# Shaping a minibinder against an archaeal PUA domain-containing protein

A tyrosine juts from a helix of the target, an archaeal PUA domain-containing protein, amid hydrophobic side chains fringed by arginines. A 65-residue minibinder meets this surface with three helices and an acidic N-terminal loop. Nothing here rests on measured binding: every structure and effect is a prediction.

Target sequence: MRKAAAQSGELRRLSIMVDYLFGRGVSRALPKEGVRLAYSRRSGRVKLAFHGEDLIATVKPNGAFALTMYGARVLSKSPRFRDNFVEVEPDAEEFVRGGKSVFSKFVRSAGKNVYPRSEVVVVGRGRKVLGVGISVMNGKHMALFKSGVAVKVRAGLER

Starting binder: DDDEVDEDGFVEFSPEQEAALDELKELALSEKVYRDRKYRQEIMRAINSPDVEAILEMIEILKKI

Structure prediction before any mutation:
């Protein structure tokens, strides 16, 4: 386990990344202890973020986050994180849990931070986390367009 | 194109790096910068930089906006 001072610094950096990507204050949902970062040997940039042995996210070279289901559940403790949600109709929930992408006709609502290539959390009734992935379109457009993929799901609750 | 990862290593942050990251955060989250997505990738690369000079350069760019 890392020393407390090193963990504080790593929590600070992760918190800044989270707040910038997902909204000011979202990082308050992060665990206060046990956060650690792993770094690219080539660039020295953050590549993985952990809480203990649980992976929260991977960080791409361009700075984008790929959240795990665990990471999405952690951040979802913050009401401010809901701006990154795509809520689906009940009849689409099973497909998202199975890792299937979301067509825009099944989108009930989308948060204001949802934009093309942004990391999003797909939720069902009661804001239950069903999956994570990348938005294809602006969230405001999802309710307007009845065809096409709205979210490319990377992982679902069951798959 | 996967890069090797050092899962057991860590990077200590100097007080200078921490202060710079705090300043970058406040500028990046300011209304006029945050709403303008054209800087988003560069800002994230600076936040994720191991080099304090990259953070400071981004701060100077954002101050001119």
């Amino acid at each position: 386990m890392r020393k407390a001072a090193a963990q504080s610094g790593e929590l600070r950096r992760l918190s800044i990344m989270v707040d910038y990507l997902f909204g000011r204050g979202v990082s308050r949902a992060l665990p206060k202890e046990g956060v650690r970062l792993a770094y690219s040997r080539r660039s020295g940039r953050v590549k993985l973020a952990f809480h203990g042995e649980d992976l929260i996210a991977t960080v791409k070279p361009n700075g984008a986050f790929a959240l795990t289901m665990y990471g999405a559940r952690v951040l979802s403790k913050s009401p401010r994180f809901r701006d990154n949600f795509v809520e689906v109709e009940p009849d689409a929930e099973e497909f998202v849990r199975g890792g299937k992408s979301v067509f825009s006709k099944f989108v009930r609502s989308a948060g204001k931070n949802v934009y093309p290539r942004s990391e999003v959390v797909v939720v069902g009734r009661g804001r239950k986390v069903l999956g994570v992935g990348i938005s294809v379109m602006n969230g405001k457009h999802m309710a307007l367009f009845k065809s096409g993929v709205a979210v490319k799901v990377r992982a679902g609750l069951e798959r | 194109d996967d890069d090797e990862v050092d899962e057991d290593g860590f990077v200590e942050f100097s007080p200078e790096q921490e202060a710079a990251l705090d300043e970058l955060k406040e500028l990046a989250l300011s209304e006029k910068v945050y709403r303008d997505r054209k800087y988003r990738q560069e800002i994230m690369r600076a936040i994720n930089s191991p080099d304090v000079e990259a953070i400071l350069e981004m701060i100077e760019i954002l101050k001119k906006i």

Each mutant is made from the running best binder, initially the starting design, and compared with it.

## Helix 3 and the arginine-rich rim

Q: What does p.Arg40Tyr do in binder helix 3?

A: The modelled interface holds level. Arginine hydrogen-bonds to target Tyr115 and the Tyr20 backbone, whereas tyrosine lies against target Tyr20 and Leu21. Nonpolar contact may compensate for the lost bonds.

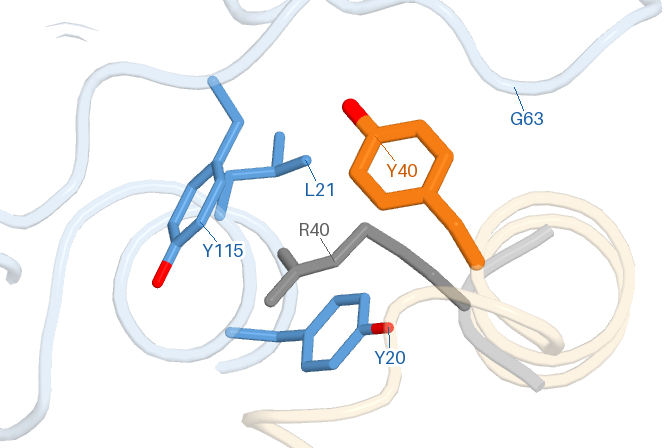
p.Arg40Tyr, old side chain gray and new orange, with target Tyr20, Leu21 and Tyr115 in blue. Each close-up shows one of several predicted models, with close polar atoms joined by dashes; the text counts only contacts that most of the models share.

Q: How does the neighboring p.Gln41Gly fare?

A: It is expected to neither help nor hurt. Glutamine rests on target Asn62, which glycine hardly reaches, so that contact seems dispensable.

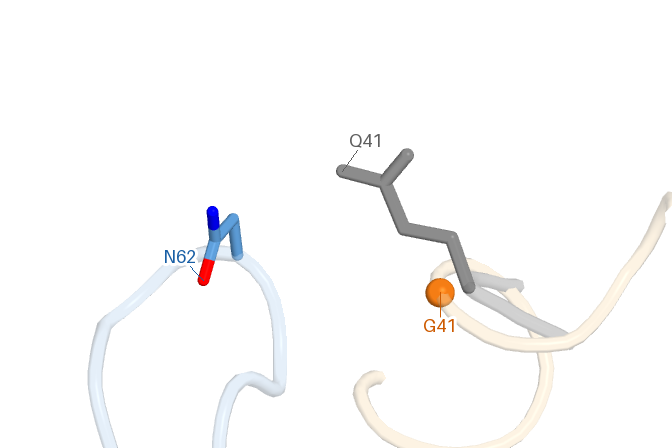
p.Gln41Gly beside target Asn62.

Q: What happens when p.Glu18Asp shortens a helix 1 side chain?

A: Binding is about as likely, by the model. Both acids touch target Arg12, and aspartate adds a salt bridge. Surface ion pairs often yield little, because both charges must shed water.

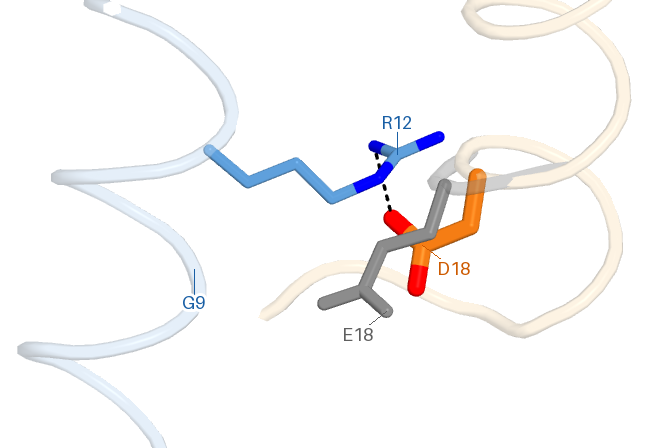
p.Glu18Asp with target Gly9 and Arg12.

Q: What about p.Glu4Asp + p.Asp22Pro, in the N-terminal loop and helix 1?

A: The modelled interface deteriorates. The shorter acid at position 4 loses its salt bridge and backbone hydrogen bond with target Arg41. Proline removes a salt bridge to target Arg12 and may distort the helix. Either mutation could be responsible.

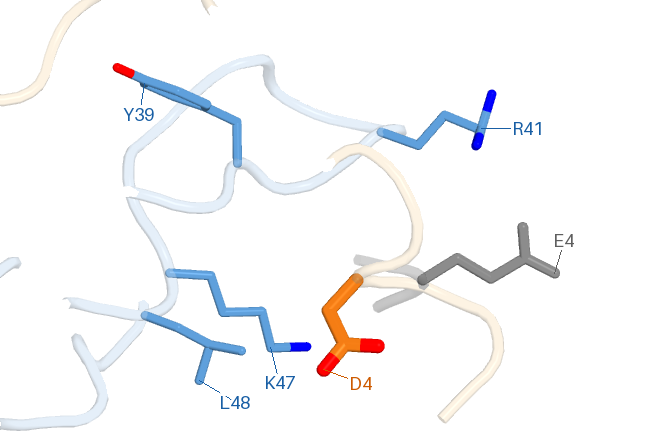
p.Glu4Asp near target Tyr39, Arg41 and Lys47.

Q: Does the loop mutation p.Phe13His matter?

A: The prediction hardly moves. Histidine keeps phenylalanine's contacts with target Gly9 and Glu10, and swaps packing against Arg13 for a hydrogen bond. Either ring apparently serves.

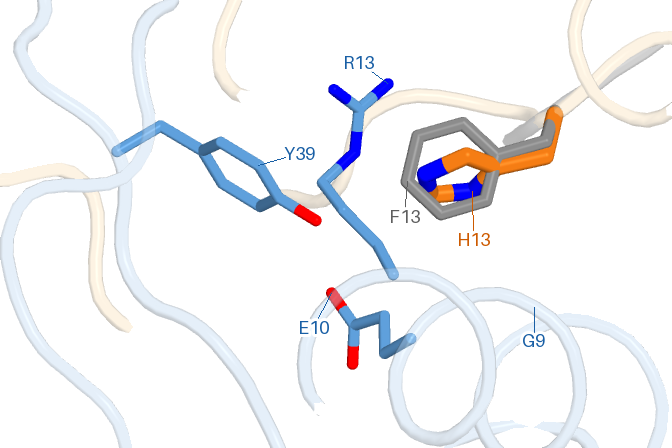
p.Phe13His with target Gly9, Glu10 and Arg13.

Q: What follows from p.Asp2Glu + p.Asn48Leu, near the N-terminus and in helix 3?

A: This mutant is far less likely to bind, by the model. Leucine gains contact with target Val59 but cannot make asparagine's side-chain hydrogen bond to the target Val46 backbone. Binder Arg45 also loses its backbone hydrogen bond to target Arg45. Position 2 scarcely engages the target, so leucine is the likelier cause, though it is not tested alone.

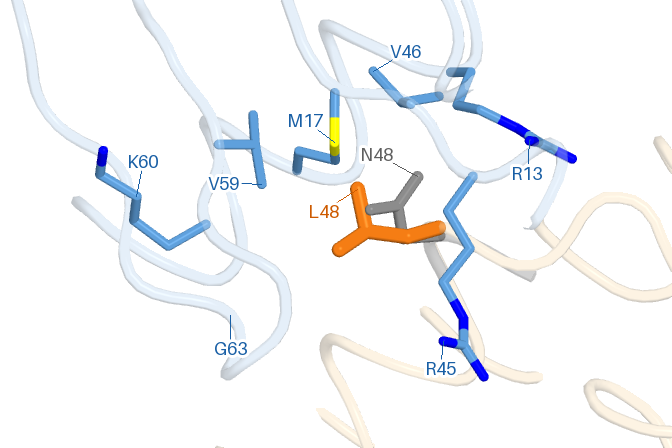
p.Asn48Leu among target Met17, Arg45, Val46 and Val59.

## The N-terminal loop and nearby helices

Q: What does the extra carbon of p.Val11Ile do?

A: It leaves the modelled interface about as good. Isoleucine stays on target Tyr39 and also reaches Gly44, apparently too little extra surface to matter.

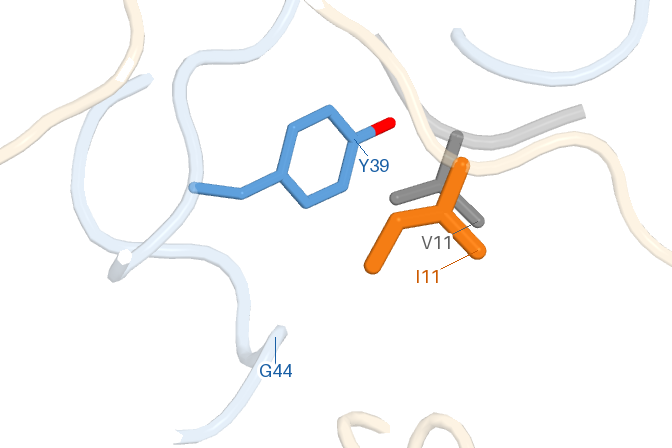
p.Val11Ile beside target Tyr39 and Gly44.

Q: How about p.Phe10Gln + p.Gln41His, in the loop and helix 3?

A: No real change is predicted. Glutamine gives up the ring's contact with target Ala6 and only grazes Glu10, while histidine maintains the contact with target Asn62.

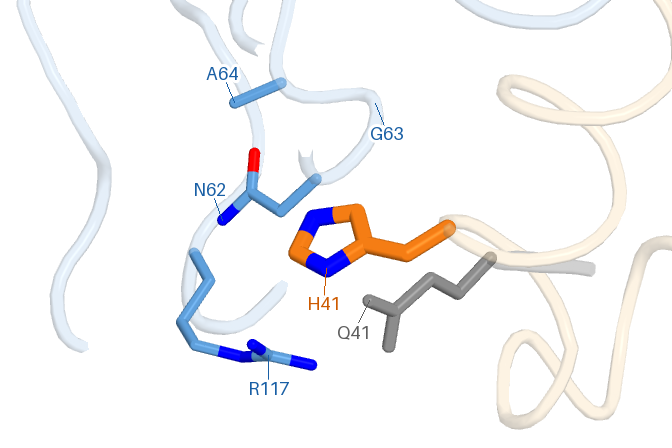
p.Gln41His near target Asn62 and Arg117.

Q: What if p.Glu18Tyr + p.Ser49Trp puts rings in helix 1 and just beyond helix 3?

A: Binding is no more or less likely, by the model. Tyrosine lies along target Gly9 and Arg12, and tryptophan covers target Ser43 and Arg45, where serine makes little contact. Losses elsewhere, including binder Arg45's backbone hydrogen bond, may offset these gains.

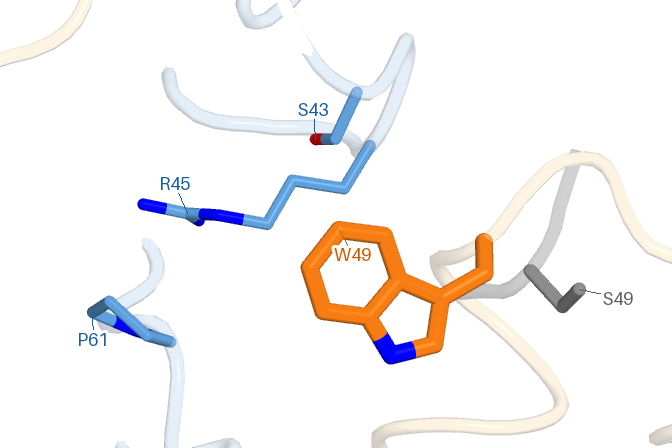
p.Ser49Trp with target Ser43, Arg45 and Pro61.

Q: And what does p.Glu18Ala do?

A: The modelled interface improves, and this mutant becomes the running best. Alanine all but leaves target Arg12, while binder Glu7 gains contact with target Ala38 and a salt bridge to Arg36. That bridge also appears in neutral mutants, so the contacts do not readily explain the gain. Alanine may stabilize helix 1, since it favors helices more than glutamate, aspartate or tyrosine does.

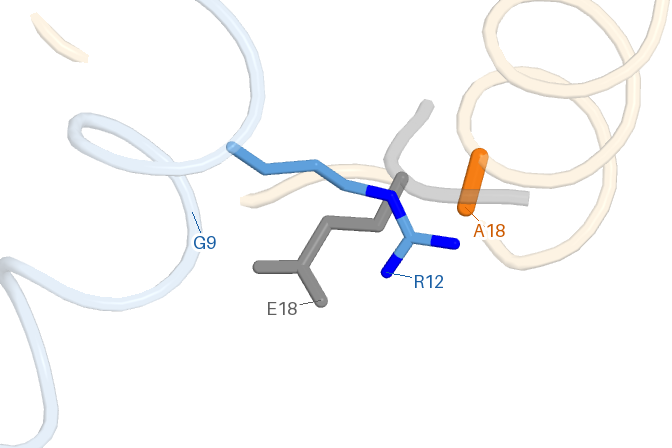
p.Glu18Ala near target Gly9 and Arg12.

Q: With Ala18 in place, how does p.Glu7Phe + p.Arg40Glu fare?

A: The pair is expected to help, and both mutations join the running best. Phenylalanine trades the salt bridge for packing across target Arg36, Leu37, Ala38 and Phe50, a strand surface that plausibly suits a flat, nonpolar ring. Glutamate retains arginine's contacts with target Tyr20 and Tyr115, including the hydrogen bond to the latter, and adds Leu21. Binder Arg37 now hydrogen-bonds to the target Tyr20 backbone. Neither mutation can be credited separately.

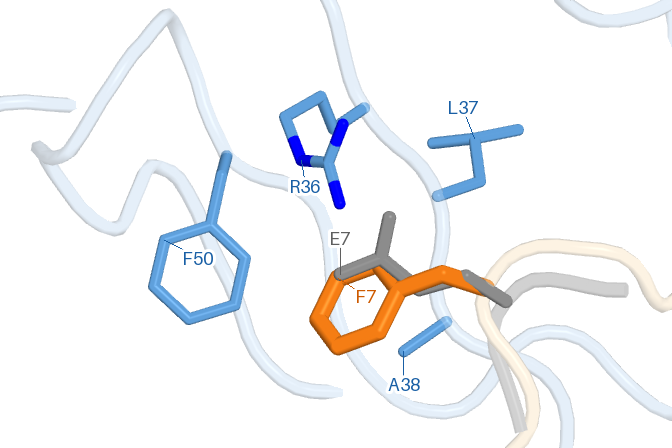
p.Glu7Phe with target Arg36, Leu37, Ala38 and Phe50.

## Around target Tyr115 and Arg41

Q: What comes of p.Arg37Met + p.Glu40Ile, just before and within helix 3?

A: Binding becomes less likely, by the model. Both nonpolar replacements still touch target Tyr115 but lose their hydrogen bonds to it. Position 37 also loses its bond to the target Tyr20 backbone. This patch seems to need some polar partner.

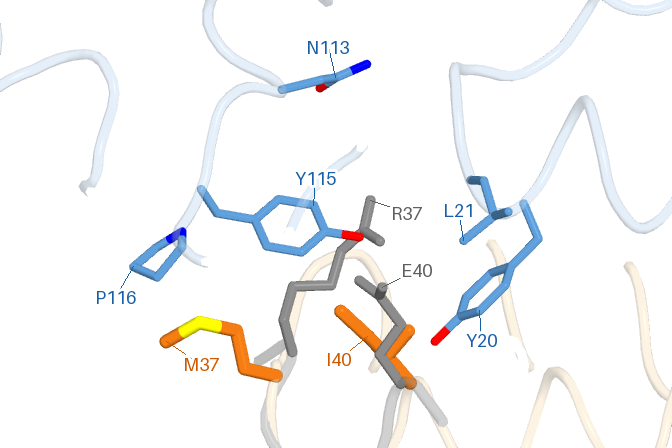
p.Arg37Met + p.Glu40Ile near target Tyr20, Tyr115 and Pro116.

Q: What about p.Asp6Arg + p.Leu29Val, in the N-terminal loop and helix 1?

A: Together they are expected to hurt. Arginine preserves the backbone pairing with target Tyr39 but brings positive charge close to target Arg41. Valine touches target Tyr20 instead of Asp19 and Arg24. Repulsion, altered packing or both may be responsible.

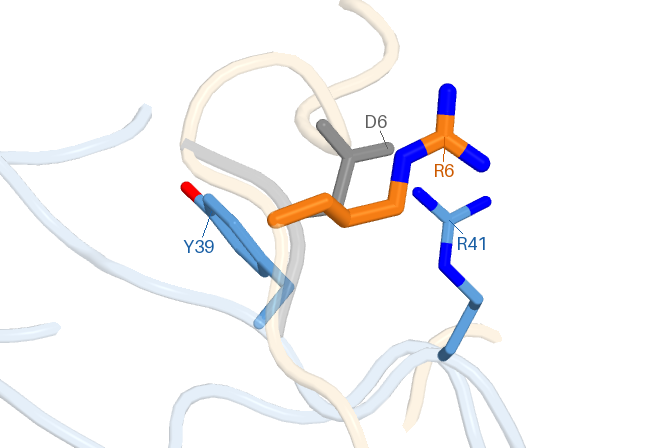
p.Asp6Arg beside target Tyr39 and Arg41.

Q: Does removing a loop charge with p.Glu4Gln matter?

A: The modelled interface stays about level. Glutamine keeps the backbone pairing with target Arg41 and replaces the salt bridge with a hydrogen bond. Since the shorter aspartate loses its hold there, reach may matter more than charge.

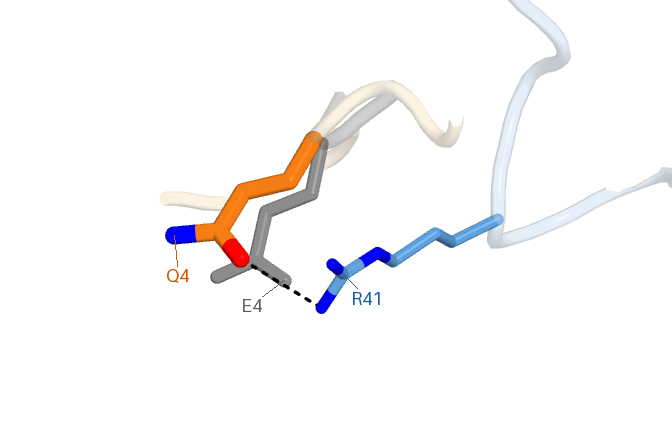
p.Glu4Gln beside target Arg41.

Q: What does p.Arg37Leu do alone?

A: The modelled interface deteriorates. Leucine still leans on target Tyr115, but the hydrogen bonds to that residue and the target Tyr20 backbone disappear. Methionine loses the same bonds, suggesting that arginine's polar tip is what counts.

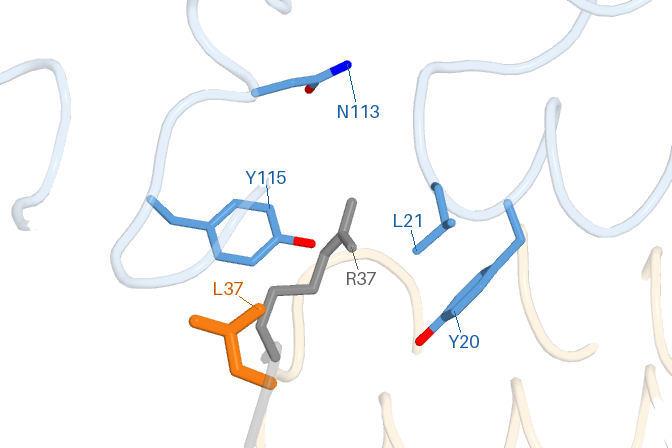
p.Arg37Leu with target Tyr20, Asn113 and Tyr115.

## The target helix bearing Tyr20

Q: How does p.Leu21Tyr + p.Lys25Met play out in binder helix 1?

A: It is expected to hurt greatly. Tyrosine hydrogen-bonds to target Arg13 and presses on Ile16, both of which leucine only brushes. Methionine keeps lysine's contact with target Ile16 and adds Asp19 and Tyr20. Yet binder Arg37 loses its bond to the target Tyr20 backbone, and binder Glu40 leaves target Leu21. The binder may be nudged out of position, but the contacts do not clearly explain so large a drop.

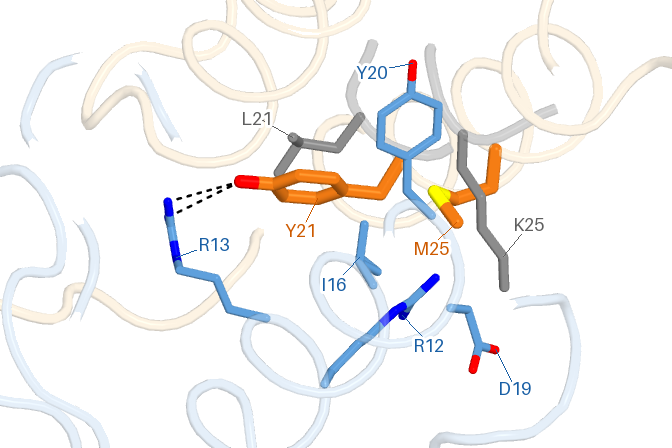
p.Leu21Tyr + p.Lys25Met with target Arg13, Ile16, Asp19 and Tyr20.

Q: What does p.Met44Gly + p.Ile47Val do in helix 3?

A: The mutant is far less likely to bind, by the model. Methionine nestles among target Met17, Tyr20, Leu21, Gly63 and Phe65, a space glycine cannot fill. Valine keeps target Ile16 and Met17 but loses Tyr20. Lost hydrophobic burial is the probable cause, perhaps with glycine loosening the helix, though each mutation's share is unknown.

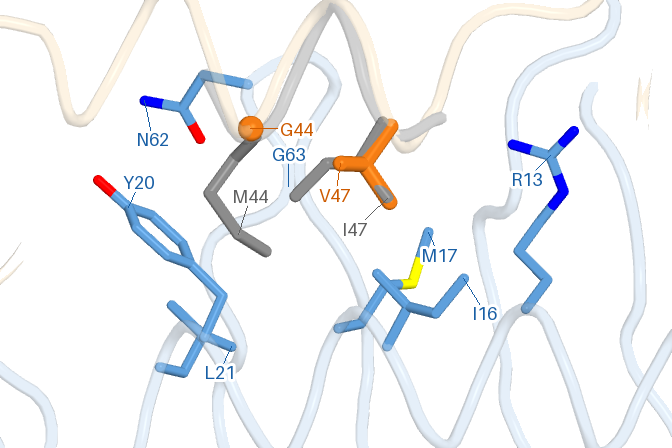
p.Met44Gly + p.Ile47Val among target Ile16, Met17, Tyr20 and Leu21.

## The whole interface

The overall best design carries p.Glu7Phe + p.Glu18Ala + p.Arg40Glu. Its interface is confidently predicted, and by the model it is far more likely to bind than the starting design.

Final binder: DDDEVDFDGFVEFSPEQAAALDELKELALSEKVYRDRKYEQEIMRAINSPDVEAILEMIEILKKI

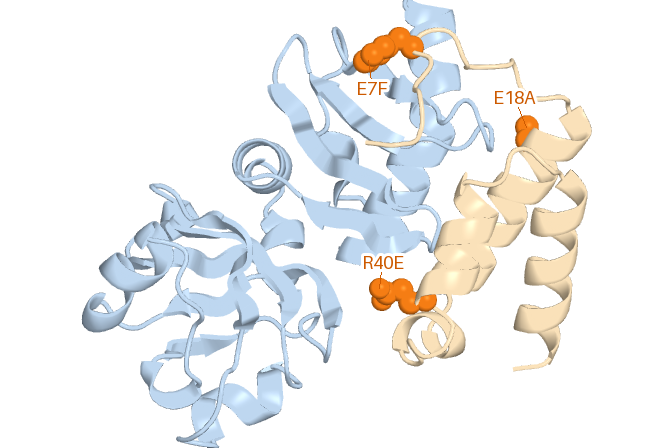
The final complex, target pale blue and binder pale orange, with the mutated side chains as orange spheres.

The predictions favor substantial nonpolar side chains at binder positions 44 and 47, against the target helix carrying Met17 and Tyr20. Around this core they favor hydrogen-bonding groups: binder Arg37 for target Tyr115 and the Tyr20 backbone, and probably binder Asn48 for the target Val46 backbone. Binder Ala18 is favored alone, and Phe7 with Glu40 as a pair. Position 4 accepts glutamate or glutamine facing target Arg41, while binder positions 10, 11, 13, 41 and 49 tolerate the replacements tried.

The predictions argue against shrinking the core or replacing its polar neighbors with nonpolar ones. On the evidence of paired mutations, they also disfavor positive charge beside target Arg41, proline in binder helix 1, and binder Tyr21 with Met25.